The target is a helix-turn-helix transcriptional regulator from Bacteroidota, possibly just one domain of it.

Target sequence: MKSNLKYNRIKIVLLEQERSSKWLSERINKDKSTVSRWCTNDMQPSVETLFQIAEALNVSPKDLLNDLFVQENS

Starting antibody Fv (H: marks heavy-chain and L: light-chain residues, each chain numbered sequentially): VH: QVQLQQSGPEDVKPGASVKISCKASGYSESDSIDGINWVKQSPGKGLEWLAHIVISGKTTYNPSLKSRATLTVDKSSSTVYLELRSLTSEDSSVYYCARFDIDSDEGKLRYWGQGTTVTVSS VL: DIVMTQTPSSLPVSLGDQASISCRSSQSLQFSSTNNYLEWYLQKPGQSPKLLIYKASNRFSGVPDRFSGSGSGTDFTLKISRVEAEDLGIYYCFQDYQRPYTFGAGTKLELK

The two are predicted to dock like this:
């Protein structure tokens, strides 16, 4: 099974806030290469790390996950 | 080279609308239109940040636009559009698109388009 | 909105002079002990603005070392140690701390 599924929205939320992957890596004390792989969805953070990312970005952890179900109205 | 190519100049009448495009060109993923800021430059008034759009379609507008603007994105062509409605002579300006680099902290407006001149004349 | 007050509005110089441009923000642009979200741009005639300085004091790649940025919090300065002809144009400070992002009114660096 080949997958490049986009489970996380970390890159999208960074773009919305105009924060760089370098900024996030420094904020949560992770390697820049690790954050880059999260942004491309080549790697996923642990659930605990996802909550740390959410706190750093001041968003709900739910905002960092793709919703695989289409909502019919906003 | 990263290039942001904007549509050509517009000469329009008061009350009309205009739609300006901004397209990323290049051969790397860093050249894609992931997020674009728009900046207005009017004679004698300097630079004013107008709006931001992300590839997801999420937008943020400067309240100074008074709901007269709509940003949209065409993901397939890597093109962002700024529509300005109900134009007046105060909208006669050069409009720039600009992009930051998500991979670095080197400025929010790192890459600039060439500008699109809009002239509103009676 | 964060108001950016830039002085002077016009700065006549002779080539080789030192130039100094001030920018004050209506609230702190300091995000962390070392990060101030203040940028400096130069717009030469007929061109798009170009980034000179980011995070108050870091020169962008290719910017000559005669440019230096300093300051923190609400008070920021751009200095040019020896003005050259290619440095003439309009300088803008810009805050990217919070939206709406805002520019200073600009400083025109011009020959006496």
């Amino acid at each position: 099974m080949k997958s490049n599924l986009k489970y996380n929205r970390i890159k999208i939320v960074l773009l919305e806030q105009e924060r760089s992957s370098k900024w996030l890596s420094e904020r949560i004390n992770k390697d820049k290469s690790t954050v880059s792989r999260w942004c491309t969805n080549d790697m996923q953070p642990s659930v605990e790390t996802l909550f740390q990312i959410a706190e750093a970005l001041n968003v709900s952890p739910k905002d960092l996950l793709n919703d695989l179900f289409v909502q019919e109205n906003s | 080279q990263v290039q942001l190519q904007q549509s050509g100049p517009e000469d329009v009448k008061p009350g009309a609308s205009v739609k300006i495009s901004c397209k990323a060109s290049g051969y790397s993923e860093s050249d894609s239109i992931d997020g674009i800021n728009w900046v207005k430059q009017s004679p004698g008034k300097g630079l004013e940040w107008l709006a931001h759009i992300v590839i997801s379609g999420k937008t943020t507008y400067n309240p100074s636009l008074k709901s007269r603007a709509t940003l949209t994105v065409d993901k397939s062509s890597s093109t962002v559009y700024l529509e300005l409605r109900s134009l007046t002579s105060e909208d006669s300006s050069v409009y720039y698109c600009a992009r930051f680099d998500i991979d670095s902290d080197e400025g929010k407006l790192r890459y600039w388009g060439q500008g699109t001149t809009v002239t509103v004349s009676s | 909105d964060i108001v950016m007050t830039q002085t002077p509005s016009s700065l006549p110089v002779s080539l080789g002079d030192q130039a100094s441009i001030s920018c004050r923000s209506s609230q702190s642009l300091q995000f962390s002990s070392t990060n101030n979200y203040l940028e400096w741009y130069l717009q030469k005639p007929g061109q798009s603005p170009k980034l000179l300085i980011y995070k108050a004091s870091n020169r962008f790649s290719g910017v000559p070392d005669r440019f230096s940025g300093s300051g923190s919090g609400t008070d920021f300065t751009l200095k040019i140690s020896r003005v050259e002809a290619e440095d003439l144009g309009i300088y803008y400070c810009f805050q990217d701390y919070q939206r709406p992002y805002t520019f200073g009114a600009g400083t025109k660096l011009e020959l006496k």

Every structure and binding effect described here is computed, not measured.

## Candidate 1

H:Asp105Tyr, in CDR-H3, is predicted to be severely damaging. The aspartate hydrogen-bonds to target Ser20, despite lying near the like-charged Glu26. With tyrosine, the complex cannot be modelled reliably, so the bulky ring may be a poor substitute at this polar contact. The starting design remains the running best.

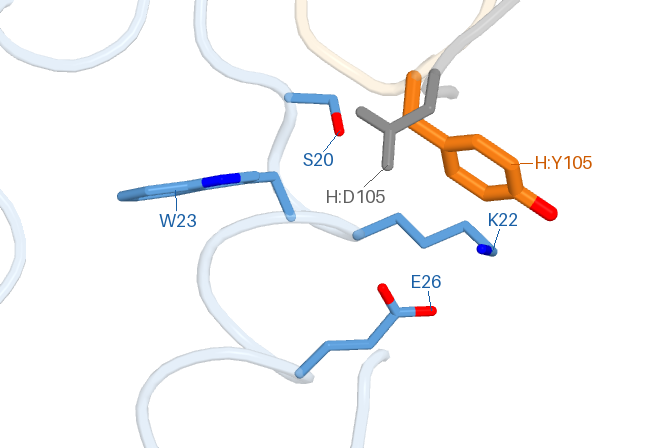
H:Asp105Tyr overlaid on the earlier pose near target Ser20, Lys22, Trp23 and Glu26, with the old side chain gray, the new one orange and target residues blue. Only one of the repeated predictions is pictured each time, with dashes for its possible hydrogen bonds; the discussion ignores those that don't recur across predictions.

## Candidate 2

With H:Ser32Glu, predicted affinity is about the same. This CDR-H1 serine has no lasting target contact, and the glutamate only grazes target Lys11. Meanwhile, H:Asp34 loses its salt bridge to that lysine. The mutation is not kept.

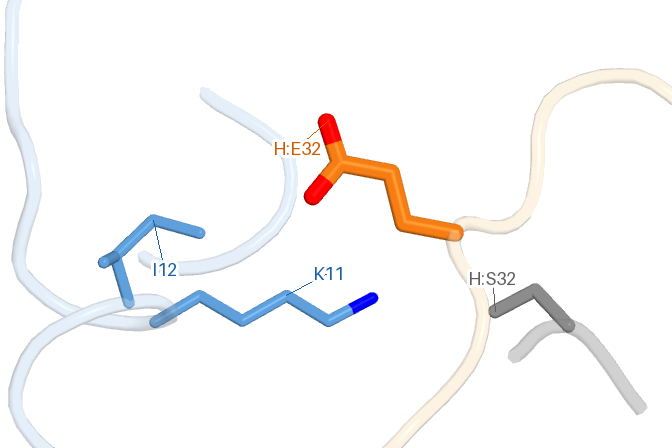
H:Ser32Glu beside target Lys11 and Ile12.

## Candidate 3

H:Phe100Tyr and L:Phe31Trp together lower predicted affinity. H:Phe100, in CDR-H3, rests against target Leu15, Glu18, Arg19 and Ser20, while L:Phe31, in CDR-L1, lies against target Trp23. Both replacements add bulk and a polar group, which either site might struggle to accommodate. No dependable pose emerges to show which is responsible, and both are dropped.

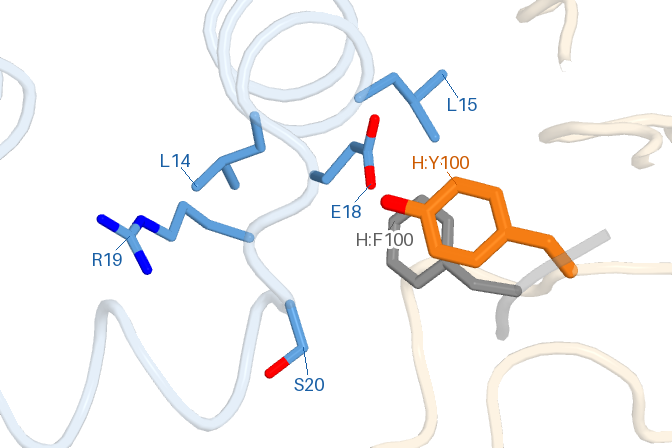
H:Phe100Tyr with target Leu15, Glu18, Arg19 and Ser20.

## Candidate 4

H:Asp103Tyr is predicted to be tolerated. In CDR-H3, the aspartate's backbone hydrogen bond with target Lys32 gives way to tyrosine packing against target Cys39. The exchange appears roughly even, and the running best is unchanged.

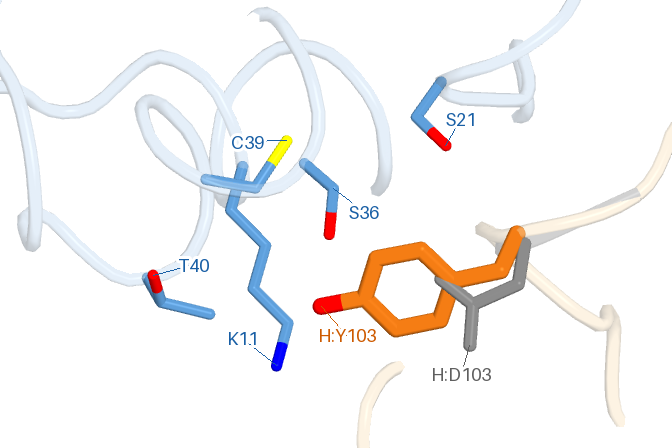
H:Asp103Tyr near target Ser36, Cys39 and Thr40.

## Candidate 5

The CDR-L1 pair L:Phe31Tyr and L:Tyr37Asp is predicted to stabilize the complex. L:Tyr31 keeps the packing on target Trp23, extends it to Arg27 and hydrogen-bonds to Glu26. At L:37, a tyrosine that only brushed target Arg19 and Trp23 becomes an aspartate that forms a salt bridge with the first and a hydrogen bond with the second.

Nearby, L:Ser32 gains packing and L:Lys55 a salt bridge with target Glu26, and L:Asp96 gains a backbone hydrogen bond with Arg19. The heavy chain gives up contacts with target Lys11 and Leu15. The better polar pairing probably outweighs those losses, though neither mutation can be credited alone. Both enter the running best.

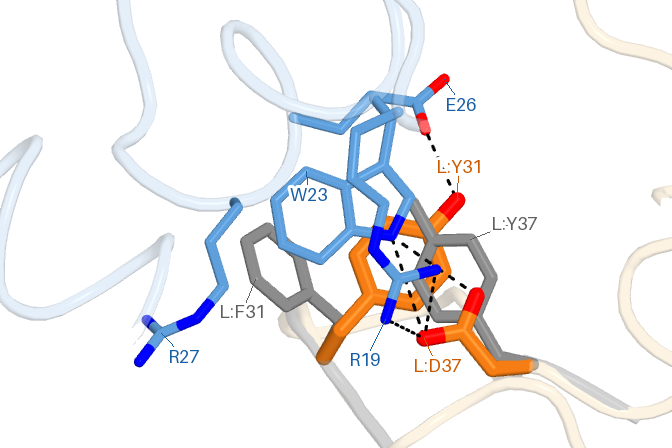
L:Phe31Tyr and L:Tyr37Asp with target Arg19, Trp23, Glu26 and Arg27.

## Candidate 6

Predicted affinity falls sharply with H:Asp105Leu and L:Tyr31Asp. Leucine cannot make the side-chain hydrogen bond from H:105 to target Ser20. Aspartate at L:31 removes the ring that covers target Trp23 and Arg27, and could put a negative charge beside Glu26. Either might explain the drop, but the new pose is too uncertain to tell. Neither is kept.

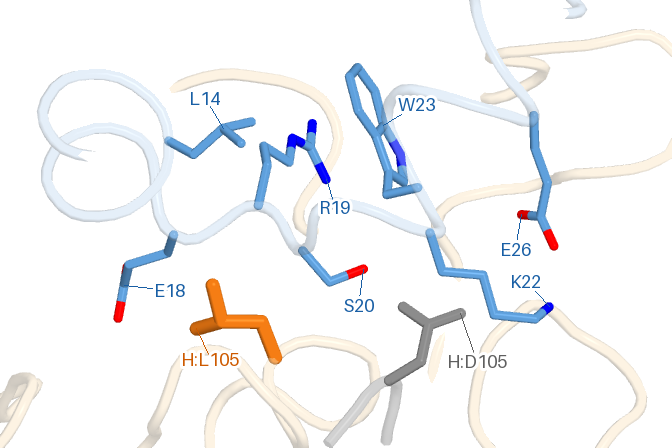
H:Asp105Leu overlaid on the earlier pose near target Ser20, Lys22 and Glu26.

## Candidate 7

H:Glu106Pro is predicted to destabilize the complex. Neither residue makes steady contact with the target, so contacts do not explain the result. Proline restricts the backbone and may disturb CDR-H3 next to H:Asp105. The glutamate stays.

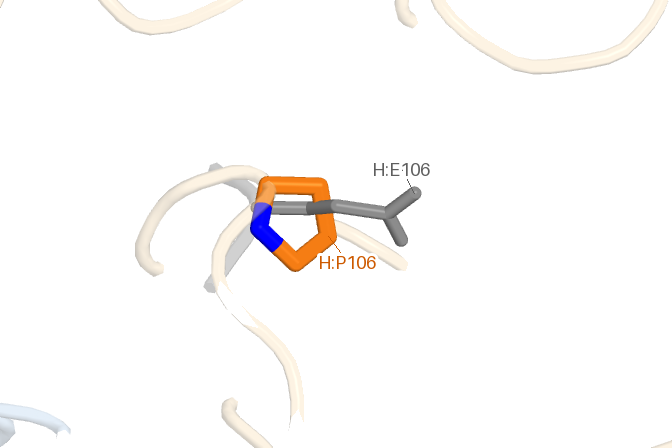
H:Glu106Pro, with no target residue close enough to be drawn.

## Candidate 8

H:Lys58Tyr, in CDR-H2, is predicted to be advantageous. The lysine both packs against target Glu16 and forms a salt bridge with it, whereas tyrosine keeps only the packing. H:His52 also loses a hydrogen bond to target Glu18. These losses do not account for the gain, though a rigid ring may offer a better packing surface than a flexible lysine. H:Tyr58 joins the running best.

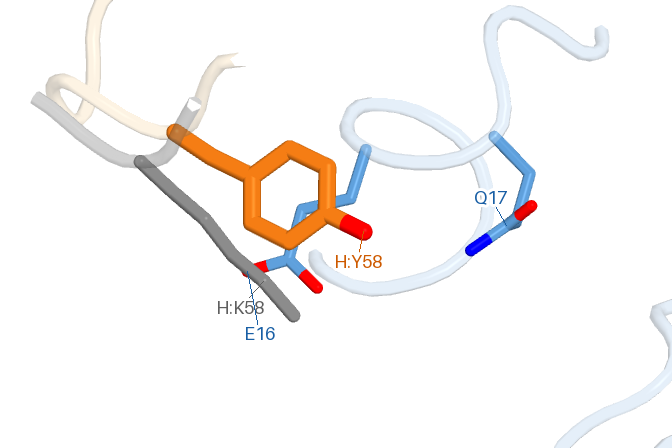
H:Lys58Tyr beside target Glu16 and Gln17.

## Candidate 9

Predicted affinity rises with H:Asp101Asn and H:Asp103Glu. In the running best, neither CDR-H3 position holds a steady target contact, and the mutations add none. The new interaction is elsewhere, a hydrogen bond from L:Arg99 to target Gln17. Removing one charge and lengthening another acidic side chain may act indirectly, through loop shape or electrostatics. Both mutations are carried forward.

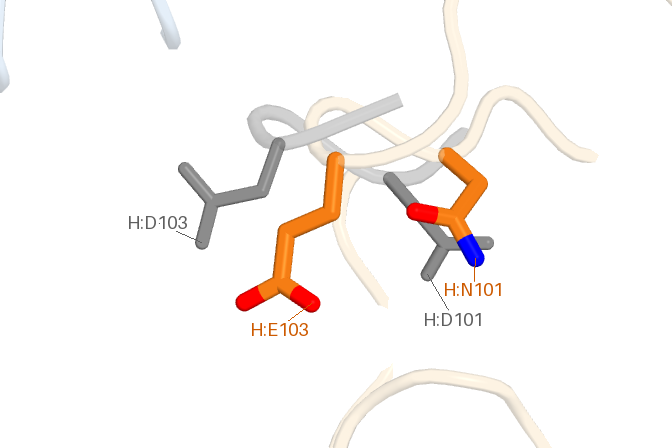
H:Asp101Asn and H:Asp103Glu, with no target residue close enough to be drawn.

## Candidate 10

H:Ser56Thr leaves predicted affinity essentially unchanged. The CDR-H2 serine makes no consistent contact, and threonine, one methyl group larger, just reaches target Leu15 and Glu16. H:Phe100 also gains packing on target Arg19. These additions seem too marginal to matter, and the serine stays.

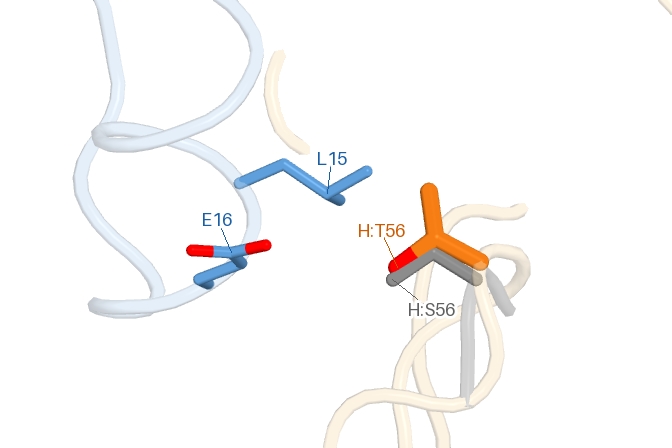
H:Ser56Thr next to target Leu15 and Glu16.

## Candidate 11

L:Asn36Ser and L:Tyr97Glu are predicted to be tolerated together. L:36, in CDR-L1, has no steady contact in either form. L:97, in CDR-L3, hydrogen-bonds to target Arg19 through its backbone, which glutamate does just as tyrosine did. L:Arg99 loses its bond to the backbone of target Glu16 at no evident net cost. The pair is not adopted.

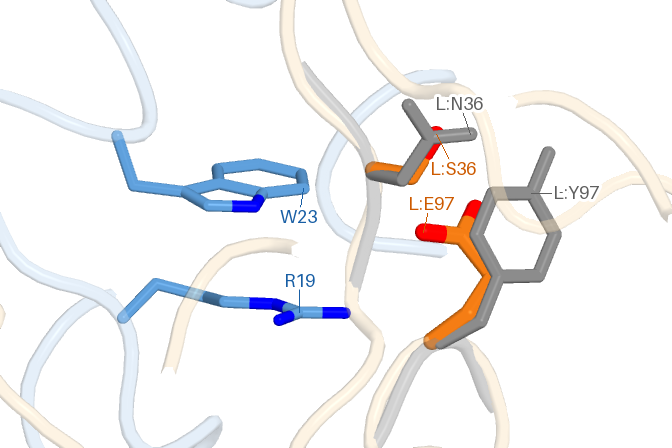
L:Asn36Ser and L:Tyr97Glu with target Arg19 and Trp23.

## Candidate 12

Combining H:Ser32Glu with L:Tyr97Glu makes little difference to predicted affinity. H:32 stays clear of the target, and L:97 again keeps its backbone bond to target Arg19 without forming a salt bridge. An acid near an arginine is evidently no guarantee of an ion pair. The running best stands.

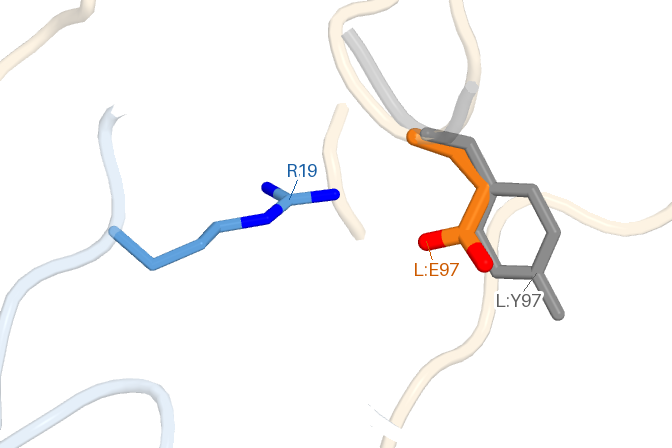
L:Tyr97Glu beside target Arg19.

## Candidate 13

L:Tyr31Ile with L:Asn35Arg is predicted to be about neutral. Isoleucine packs against target Trp23, Glu26 and Arg27 but lacks the tyrosine's hydrogen bond to Glu26. At L:35, also in CDR-L1, an asparagine that only skimmed target Glu26 becomes an arginine that forms a salt bridge with it and packs against it and Trp23.

L:Lys55 loses its own salt bridge to target Glu26, and heavy-chain packing shifts around Leu14 and Leu15. The arginine may simply replace the lost polar contacts. Neither mutation is retained.

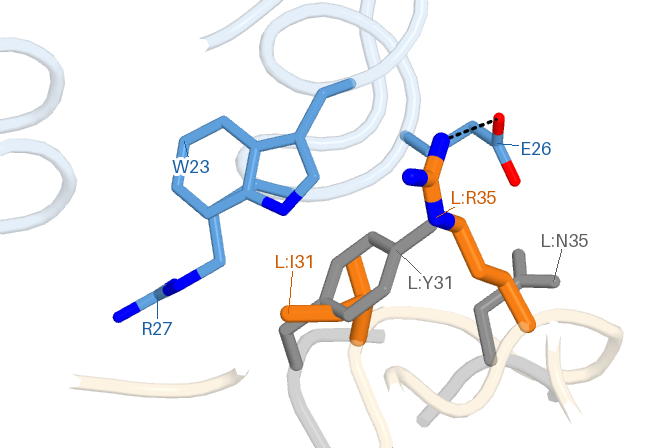
L:Tyr31Ile and L:Asn35Arg with target Trp23, Glu26 and Arg27.

## Candidate 14

With H:Asn101Asp and L:Tyr31Phe, both returns to starting residues, predicted affinity is much lower. Phenylalanine still packs on target Trp23 but loses the Arg27 contact and the hydrogen bond to Glu26. L:Ser32 also leaves target Glu26, and L:Arg99 loses a hydrogen bond to Gln17. New contacts from H:Phe100 and H:Ile102 apparently do not compensate.

H:101 makes no steady contact either way, yet its restored charge could matter as well as the missing hydroxyl at L:31. The running best keeps H:Asn101 and L:Tyr31.

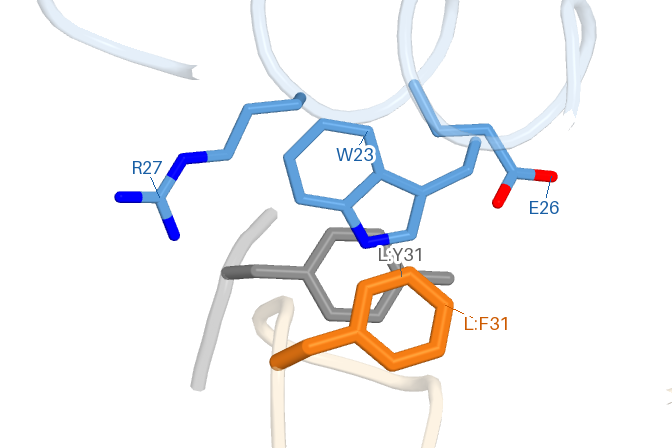
L:Tyr31Phe with target Trp23, Glu26 and Arg27.

## Candidate 15

Predicted affinity holds level with H:Val54Ala and H:Asp105Glu. In CDR-H2, the smaller alanine keeps contact with target Glu16 but loses Leu15. Glutamate at H:105 preserves the hydrogen bond to target Ser20 and the packing on Lys22, which may be why it fares better than the tyrosine and leucine candidates.

Elsewhere, H:His52 trades a hydrogen bond to the target Glu16 backbone for one to Glu18, and H:Ser56 bonds to Glu16. H:Ile102 shifts from target Leu14 to Glu18, and L:Lys55 loses its Glu26 salt bridge. The changes appear to cancel, and the pair is not kept.

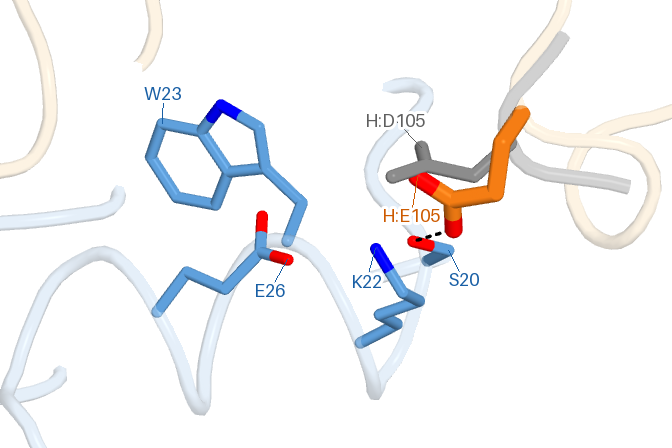
H:Asp105Glu near target Ser20, Lys22 and Glu26.

## Candidate 16

H:Glu29Phe is predicted to be tolerated. This CDR-H1 position has no lasting target contact with either side chain, so the ring seems to have nothing to pack against. The running best does not change.

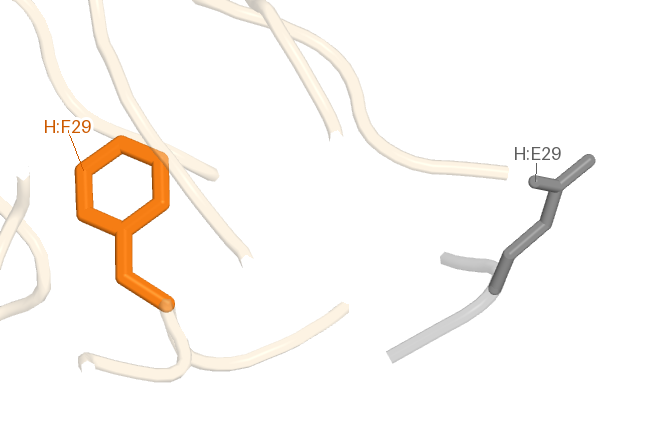
H:Glu29Phe, with no target residue close enough to be drawn.

## The resulting design

The overall best is candidate 9, which carries H:Lys58Tyr, H:Asp101Asn, H:Asp103Glu, L:Phe31Tyr and L:Tyr37Asp. Its predicted affinity is far higher than the starting design's, and its interface is modelled with confidence.

Final sequence: VH: QVQLQQSGPEDVKPGASVKISCKASGYSESDSIDGINWVKQSPGKGLEWLAHIVISGYTTYNPSLKSRATLTVDKSSSTVYLELRSLTSEDSSVYYCARFNIESDEGKLRYWGQGTTVTVSS VL: DIVMTQTPSSLPVSLGDQASISCRSSQSLQYSSTNNDLEWYLQKPGQSPKLLIYKASNRFSGVPDRFSGSGSGTDFTLKISRVEAEDLGIYYCFQDYQRPYTFGAGTKLELK

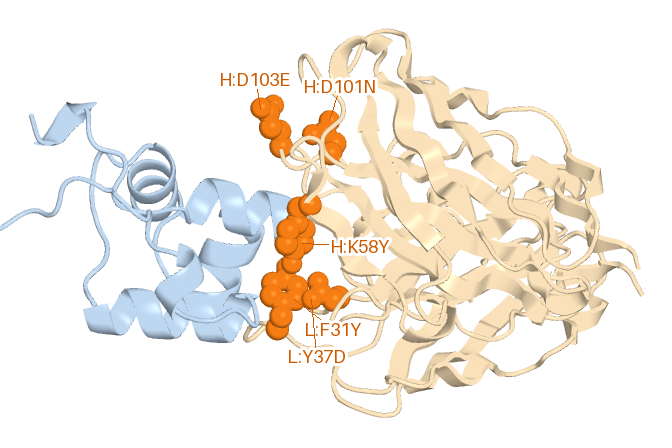
The whole final complex, with the target pale blue, the binder pale orange and side chains that differ from the start as orange spheres.

## What this target wants

The predictions favor a binder that spans two helical stretches of the target, Leu14 to Gln17 and Lys22 to Arg27, and surrounds the loop between them with polar partners. In that loop, target Glu18 takes hydrogen bonds from H:Asn37, H:Lys108 and L:Tyr101, a salt bridge from L:Arg99 and packing from H:Phe100. Target Arg19 pairs with acids at L:37 and L:96, and target Ser20 is best served by aspartate or glutamate at H:105.

On the first helix, the models favor hydrophobic packing from H:Val54 and H:Ile102 around target Leu14 and Leu15, and tyrosine over lysine at H:58 against Glu16. On the second, they favor covering target Trp23 and Arg27 while giving Glu26 polar partners. L:Tyr31 does both, helped by L:Lys55, and isoleucine at L:31 with arginine at L:35 is a comparable alternative. Away from the contacts, asparagine at H:101 with glutamate at H:103 is preferred.

The predictions argue against tyrosine at H:105 and proline at H:106. They also disfavor three pairs whose members were not tested separately: H:Tyr100 with L:Trp31, H:Leu105 with L:Asp31, and H:Asp101 with L:Phe31. The substitutions tried at H:29, H:32, H:56, L:36 and L:97 offer no clear predicted gain.